# Shaping a helical minibinder against a PEBP family protein

The starting design is a 66-residue minibinder with four helices, and it has no well-defined seat on its target, a PEBP family protein from Actinomycetota. All structures and binding outcomes here are model predictions, not measurements.

Target sequence: MTRPTPPNPYDFLPELPELKVVSDDVRDGDRLSEAQLASGGNLSPALSWEPGPEGTASYAVTCFDPDAPTPGGVWHWILADIPPHVHGLPAGGEPGTGRELLNDLGSLGFVGAAPPAGDREHRYIFAVHALGVDGLPVDQQTPAALVGFHLTVNSLARGAITGLARTAGQGE

Starting binder sequence: SVREIFKELLERYKRGDISPREFFEEFRRRAANEGEDAEWFLRFFEKAGRGLDELDEAFRRFFRRR

Predicted starting complex, target first:
Amino acid sequence: MTRPTPPNPYDFLPELPELKVVSDDVRDGDRLSEAQLASGGNLSPALSWEPGPEGTASYAVTCFDPDAPTPGGVWHWILADIPPHVHGLPAGGEPGTGRELLNDLGSLGFVGAAPPAGDREHRYIFAVHALGVDGLPVDQQTPAALVGFHLTVNSLARGAITGLARTAGQGE
Amino acid sequence: SVREIFKELLERYKRGDISPREFFEEFRRRAANEGEDAEWFLRFFEKAGRGLDELDEAFRRFFRRR
Repeated sequence: MTRPTPPNPYDFLPELPELKVVSDDVRDGDRLSEAQLASGGNLSPALSWEPGPEGTASYAVTCFDPDAPTPGGVWHWILADIPPHVHGLPAGGEPGTGRELLNDLGSLGFVGAAPPAGDREHRYIFAVHALGVDGLPVDQQTPAALVGFHLTVNSLARGAITGLARTAGQGE
Repeated sequence: SVREIFKELLERYKRGDISPREFFEEFRRRAANEGEDAEWFLRFFEKAGRGLDELDEAFRRFFRRR
């Protein structure tokens, strides 16, 4: 099956000032390590980011897979309401920092990469969103895609790094 | 362009002139005229709009039962 390669969603949204985002666990454009795979460590990567522009009242961190065979992609991680003085998270997150929200895999917080066996390589876009509000008007029952809308409309700046993952098909 | 449509609707939303549902409905209608590059975003926003319907349905079940 040769479904079209979807765009990076952030290429079609209004341009925002860029936040530099770095990680000791994910290099932009490289394959994810076993630590970030659902079948492996299932551990969110460490992230660090530049302070957002004036008016930043909170940050959110997400992981989004646009390459999933599910229309509209799959959200693997949404962490919101991170205080504006916080500019990084350790691997696995920091208890009490931010509010873990519903992902598209039926849980709160992070679920590691799990591309279907034999599928093409998937992108896992780790994004940091500087927001002009101190809390999103959402809760832990709000579907991930709707939280994504609220992130989009409240973003003052955004940065991202992309990790890649593929699960070999049987007989490969 | 899809960006211009989104930016215009975002300004209206931030002013309180439209609701999230009105945003999604208008974006879907106007972006349909922007050609193939907008198709994935139309699907993406349709998914977010469906999220609103799911919350509305849960709200009706929870608060309108008698």

Each step mutates the binder and is compared with the baseline, the best design up to that point. Until a design docks convincingly, neither its old nor its new side chains can be assigned reliable contacts.

## The helical faces and the connecting loop

Step 1 is W40F, which replaces the indole of binder Trp40, in helix 3, with a smaller ring. It is predicted to be tolerated, but the binder's position stays uncertain and the baseline stands.

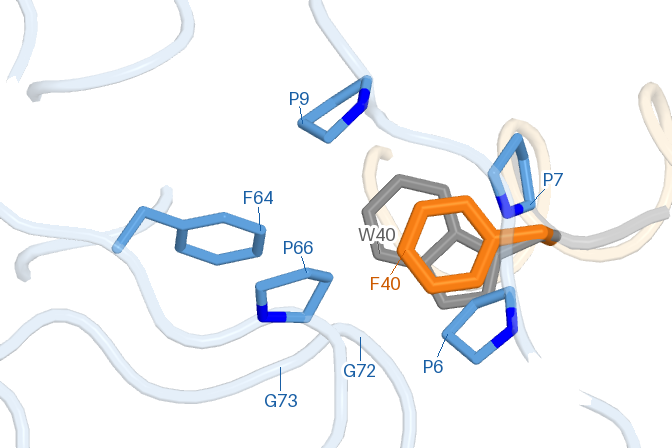
W40F near target Pro6, Pro7, Pro9 and Phe64, with the old side chain gray, the new one orange and target residues blue. Here and below, any dashes link polar atoms that lie close in one sampled model; some don't hold up in repeat predictions, and the text doesn't count them.

Step 2, K14F, exchanges a charged side chain in helix 1 for an aromatic one. This is predicted to impair binding and is dropped. There is no dependable interface to explain why.

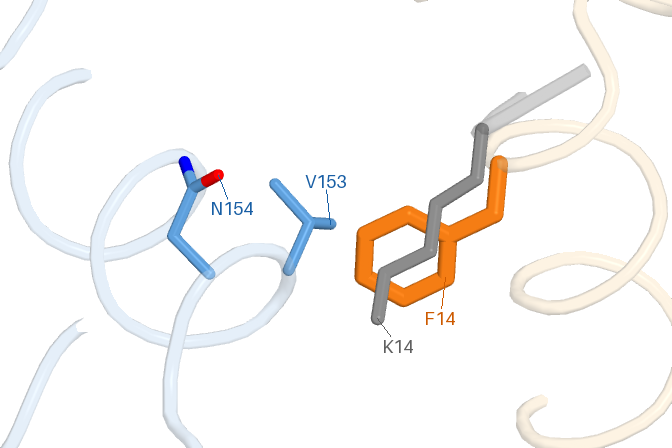
K14F beside target Val153 and Asn154.

Step 3 makes two mutations in helix 3, D37T/F44R, removing an acid and turning a ring into a cation. By the model, the binder is less likely to bind, and both are discarded. Losing a hydrophobic side chain could matter, but the two effects cannot be separated.

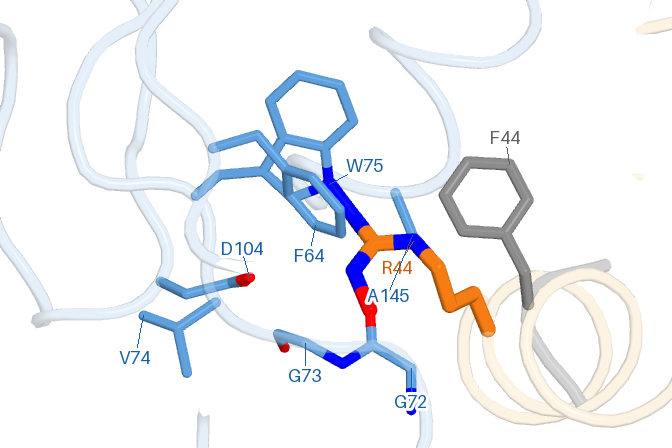
F44R with target Phe64, Trp75 and Asp104.

Step 4, L52V, puts a shorter, β-branched side chain in helix 4. Predicted binding is essentially unchanged, so the leucine stays.

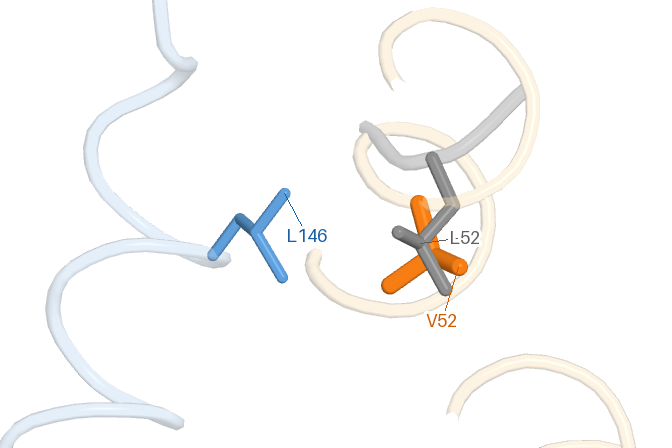
L52V next to target Leu146.

Step 5, A48V, adds hydrophobic bulk to the loop between helices 3 and 4. The mutation is predicted to be neutral and is not kept.

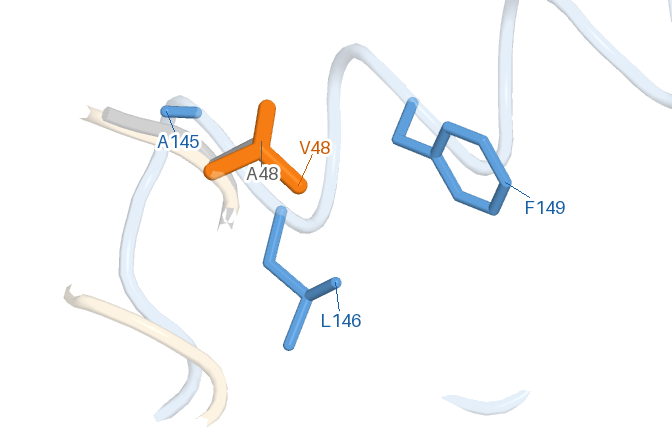
A48V with target Ala145, Leu146 and Phe149.

In step 6, F41L trades a ring in helix 3 for an aliphatic side chain. The model finds binding about as likely as before, and the baseline is unchanged.

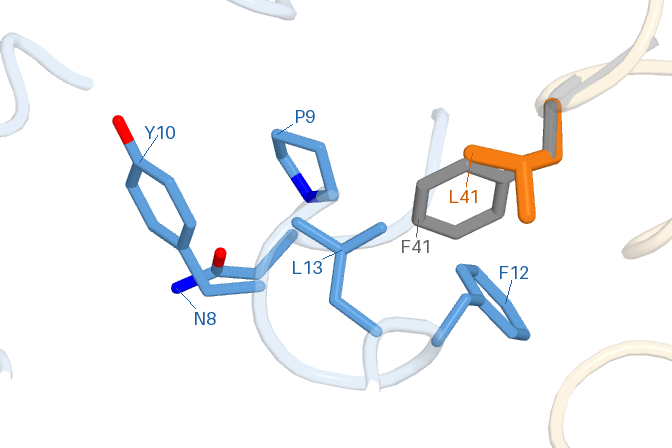
F41L near target Pro9, Phe12 and Leu13.

Step 7 returns to binder Trp40 with W40Y, offering a ring with a hydroxyl. It is predicted to be tolerated, though the binder remains unseated and the mutation is set aside.

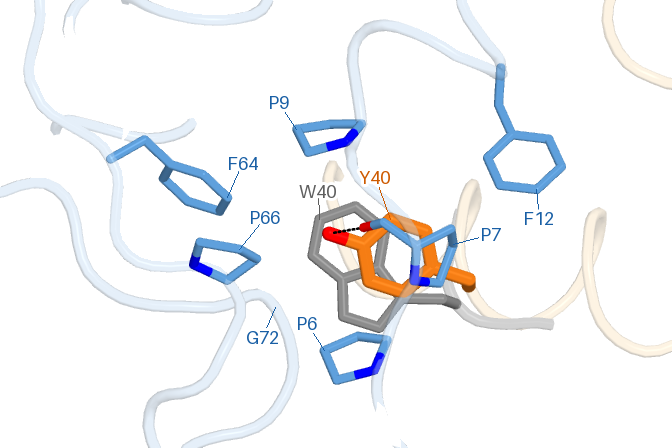
W40Y among target Pro6, Pro7, Pro9 and Phe64.

Step 8, W40R, puts a flexible cation at the same position. Predicted binding again holds level, and tryptophan stays. Such indifference says little about the site, since there may be no organized interface to disturb.

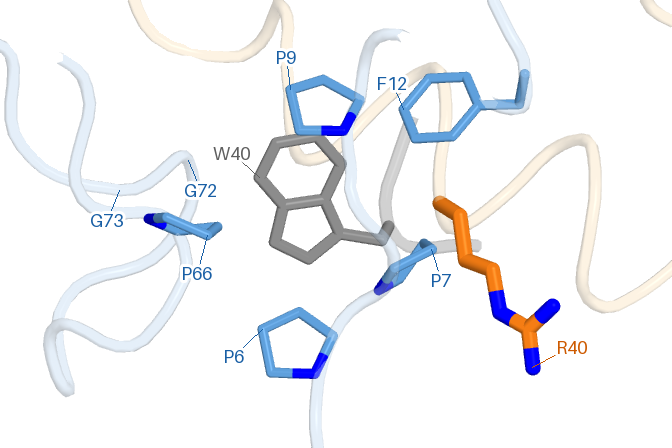
W40R with target Pro6, Pro7, Pro9 and Phe12.

Step 9, Y13F, takes the hydroxyl off binder Tyr13 in helix 1. It is predicted to make little difference and is not adopted.

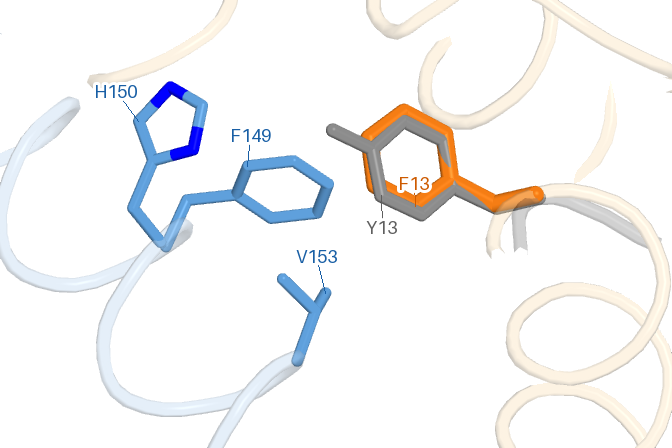
Y13F facing target Phe149, His150 and Val153.

Step 10 tries A48M, a long, flexible hydrophobe in the loop. Like valine, it is predicted to neither strengthen nor weaken binding, so alanine remains.

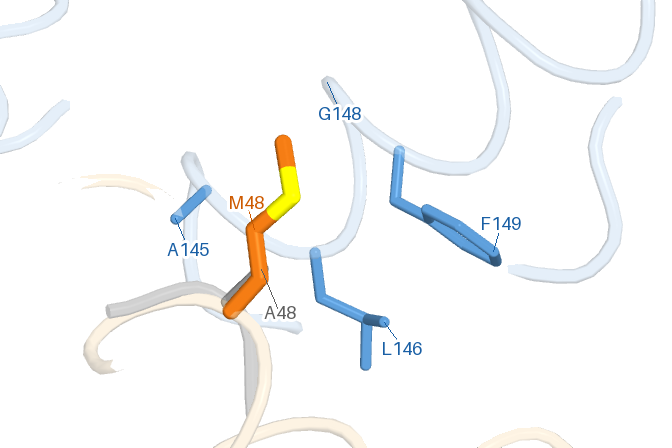
A48M beside target Ala145, Leu146 and Phe149.

Step 11, R3I/D37Y, replaces a charged residue in each of helices 1 and 3 with a more hydrophobic one. The pair is predicted to diminish binding and is rejected. With the docking still unresolved, neither mutation can be singled out.

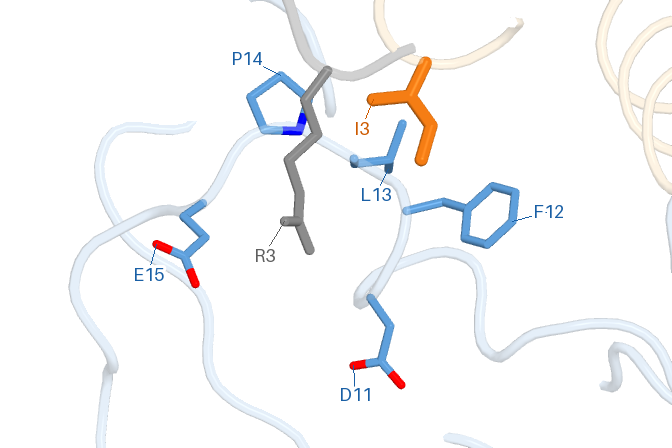
R3I near target Asp11, Phe12 and Pro14.

## The loop and its flanking helices

Step 12 is K47P/L55Q, changing a loop lysine and a helix 4 leucine, neither of which has an assignable partner. The pair is predicted to improve binding and becomes the baseline, now with a defined pose. Binder Pro47 rests against target Ala145, while binder Gln55 touches target Leu146 and hydrogen-bonds to target His150. Proline may stiffen the loop, and glutamine may help orient helix 4 through that polar contact, but the credit belongs to the pair.

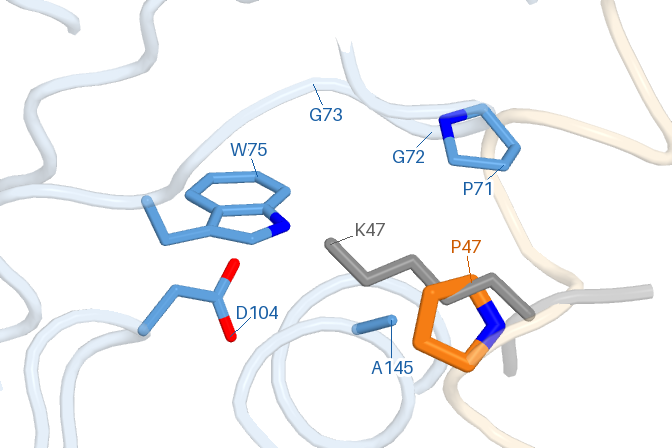
K47P with target Gly72, Trp75, Asp104 and Ala145.

Step 13, W40H, shrinks binder Trp40, which in this baseline lies along target Pro4, Thr5, Pro6, Pro7 and Phe12. The mutation is predicted to be tolerated, with no gain, and is not carried forward. The histidine reaches only target Pro7 and Phe12, and binder Phe62 loses touch with target Pro137. Apparently the indole's extra coverage contributes little in this pose.

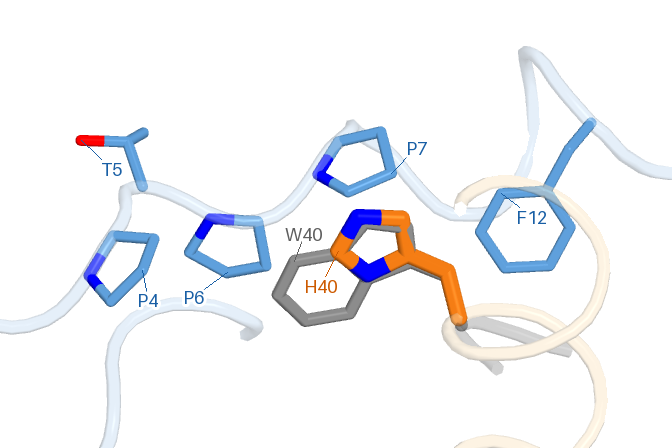
W40H against the target stretch from Pro4 to Pro7, and Phe12.

Step 14, A48K, lengthens and charges binder Ala48, which sits against target Ala145 and Leu146. This is predicted to strengthen binding, and it joins the baseline.

The binder shifts, and its Lys48 meets a different patch, target Thr70 and Asp104. Binder Trp40 leaves target Pro4 and Thr5 and picks up Pro9, Phe64 and Pro66, while binder Pro47 comes away from target Ala145. A long, positive side chain near an aspartate plausibly favors this placement, although no salt bridge is established. Valine and methionine offered no such charge, but they were tried before the binder had a pose, so the comparison is loose.

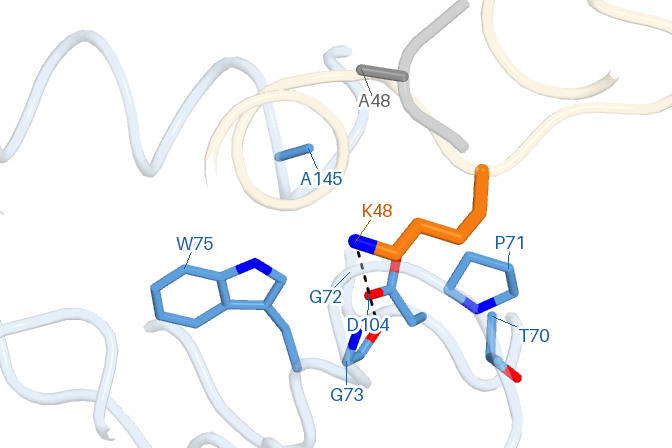
A48K with target Thr70, Gly72 and Asp104, the old binder laid onto the new pose.

Step 15, F45E, puts an acid at the end of helix 3, where binder Phe45 nestles against target Leu13, Gly148, Phe149 and Thr152. It is predicted to be severely damaging and is discarded. The model can no longer place the binder reliably. The likely reason is that this largely nonpolar patch suits a ring, with the glycine leaving room for close approach, and offers a buried carboxylate nothing to offset the loss of water.

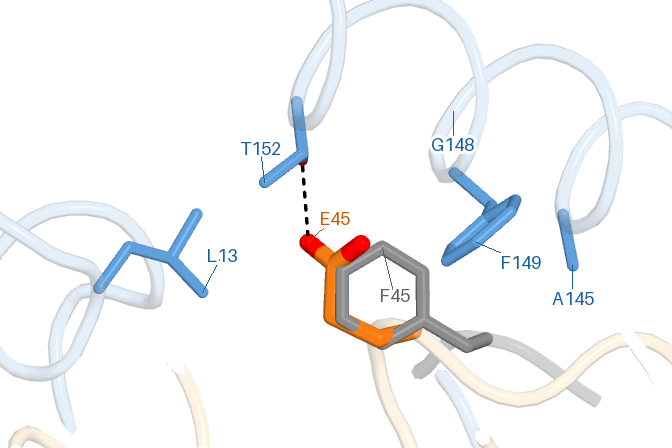
F45E with target Leu13, Gly148, Phe149 and Thr152.

## The binder's termini and the loop

Step 16, V2I, adds a single carbon at the start of helix 1, where binder Val2 makes no consistent contact with the target. The mutation is predicted to boost binding greatly and enters the baseline.

Binder Ile2 now reaches target Phe12. Elsewhere, binder Leu10 gains target Pro14, binder Asp37 gains target Pro7, and binder Trp40 gains target Pro71, while binder Phe45 gives up target Leu13 and Thr152. The effect seems large for one carbon, so the extra reach probably helps the whole binder settle against the target's N-terminal segment.

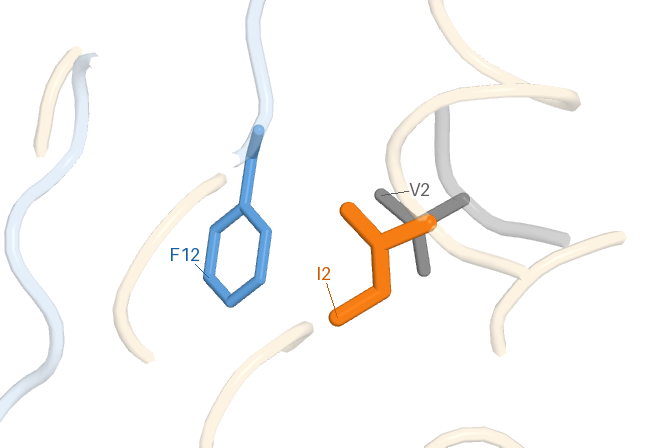
V2I beside target Phe12.

Step 17, R66Q, removes the positive charge from the binder's C-terminal side chain, which has no lasting partner on the target. Predicted binding barely moves, and the arginine stays. Glutamine finds no partner either, as expected away from the interface, and binder Ala58 loses its contact with target Pro143 at no evident cost.

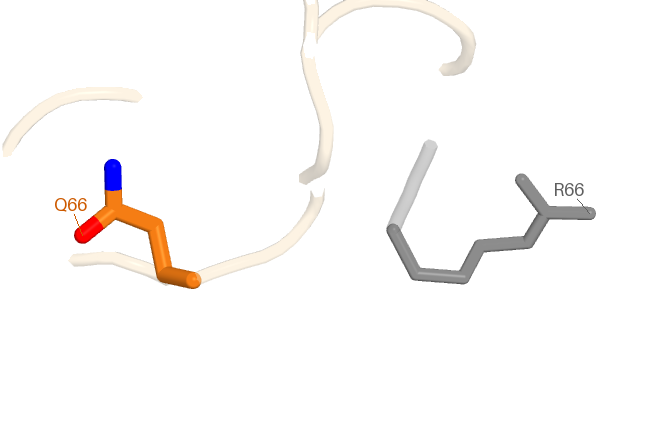
R66Q, the old binder laid onto the new pose, with no target residue near enough to draw.

Step 18 is R3L/E46I. In helix 1, binder Arg3 hydrogen-bonds to the backbone of target Asp11 and leans on target Phe12; in the loop, binder Glu46 only grazes target Ala145. Together the mutations are predicted to weaken binding sharply, and neither is kept.

Binder Leu3 touches target Pro14 instead, and binder Ile46 still just brushes target Ala145. The pose moves, separating binder Ile2, Leu10 and Asp37 from target Phe12, Pro14 and Pro7, respectively. Binder Trp40 picks up target Phe12 and binder Phe45 regains target Leu13 and Thr152, evidently without compensating. Leucine's side chain cannot make the arginine's hydrogen bond, which is a plausible cause, but E46I may share the responsibility.

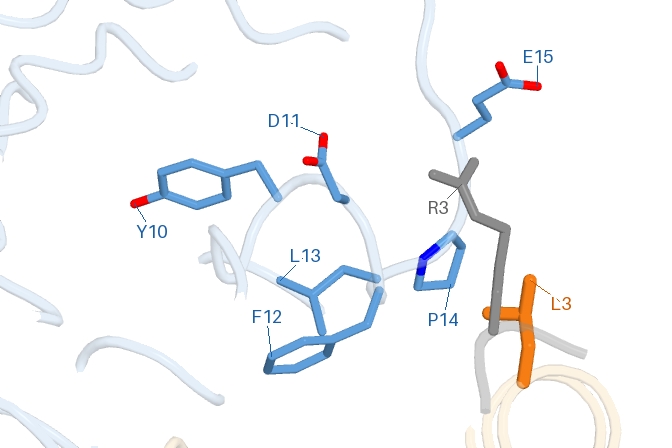
R3L with target Asp11, Phe12 and Pro14.

Step 19, K48A, restores the original alanine in place of binder Lys48, which now lies against target Gly72 and Asp104. By the model, this design is far less likely to bind, so the lysine is retained.

The alanine returns to target Ala145 and Leu146, and the binder shifts with it. Binder Trp40 moves onto target Pro4 and Phe12, and binder Phe44 also meets Phe12. In helix 1, binder Ile2 and Arg3 lose target Phe12, and binder Phe6 loses target Leu13. Because this reversal stands alone, it supports the idea that the loop lysine sets a register on which the distant helix 1 contacts depend.

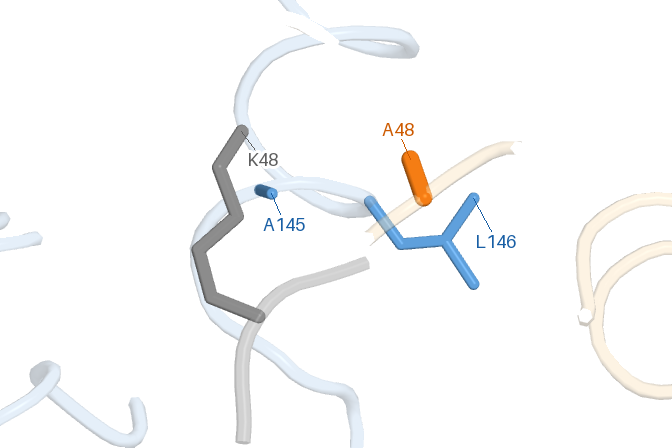
K48A with target Ala145 and Leu146, the old binder laid onto the new pose.

## The assembled interface

The best design overall comes from step 16 and carries V2I/K47P/A48K/L55Q. It is predicted to bind far better than the start, and the model is confident of its interface.

Final binder sequence: SIREIFKELLERYKRGDISPREFFEEFRRRAANEGEDAEWFLRFFEPKGRGLDEQDEAFRRFFRRR

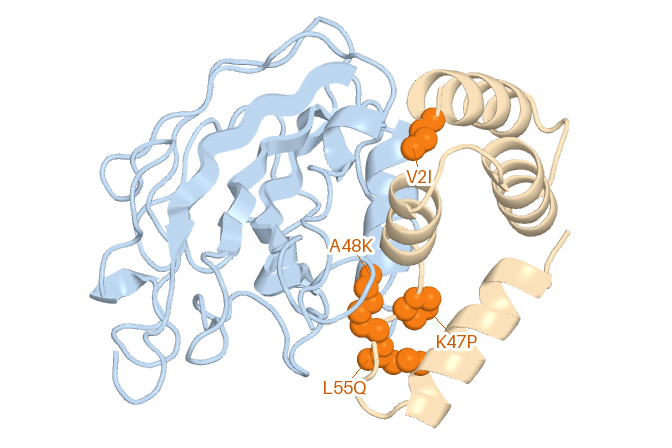
The final complex, with the target pale blue, the binder pale orange and side chains that differ from the start as orange spheres.

## What this target wants from a binder

The predictions favor a broad hydrophobic face with polar anchors at its edges. On helix 1, they favor isoleucine over valine at binder position 2, reaching target Phe12, and keeping binder Arg3 for the backbone of target Asp11. Binder Phe6 and Leu10 continue this face over target Pro14.

Helix 3 supplies aromatic side chains. Binder Phe45, against target Gly148 and Phe149, has the clearest support. Binder Phe41 covers target Pro9, Phe12 and Leu13, binder Phe44 meets target Phe64 and Trp75, and binder Trp40 spans the proline-rich surface. These three were not mutated in the final pose, and position 40 tolerated substitution earlier. Binder Tyr13, Phe23, Phe24 and Phe62 also gather around target Phe149, though their individual value is unresolved.

In the loop, the predictions favor a lysine at binder position 48, directed toward target Asp104, with binder Pro47 beside target Pro143 and Leu146. That proline was only tested together with binder Gln55, whose hydrogen bond to target His150 is absent from the final interface.

The predictions argue against an acid at binder position 45, shortening Lys48 to alanine, and replacing Arg3 and Glu46 together with hydrophobes. Added hydrophobicity is no general remedy: in this run it is predicted to pay off where a side chain gains just enough reach to meet a nonpolar partner on an already seated binder.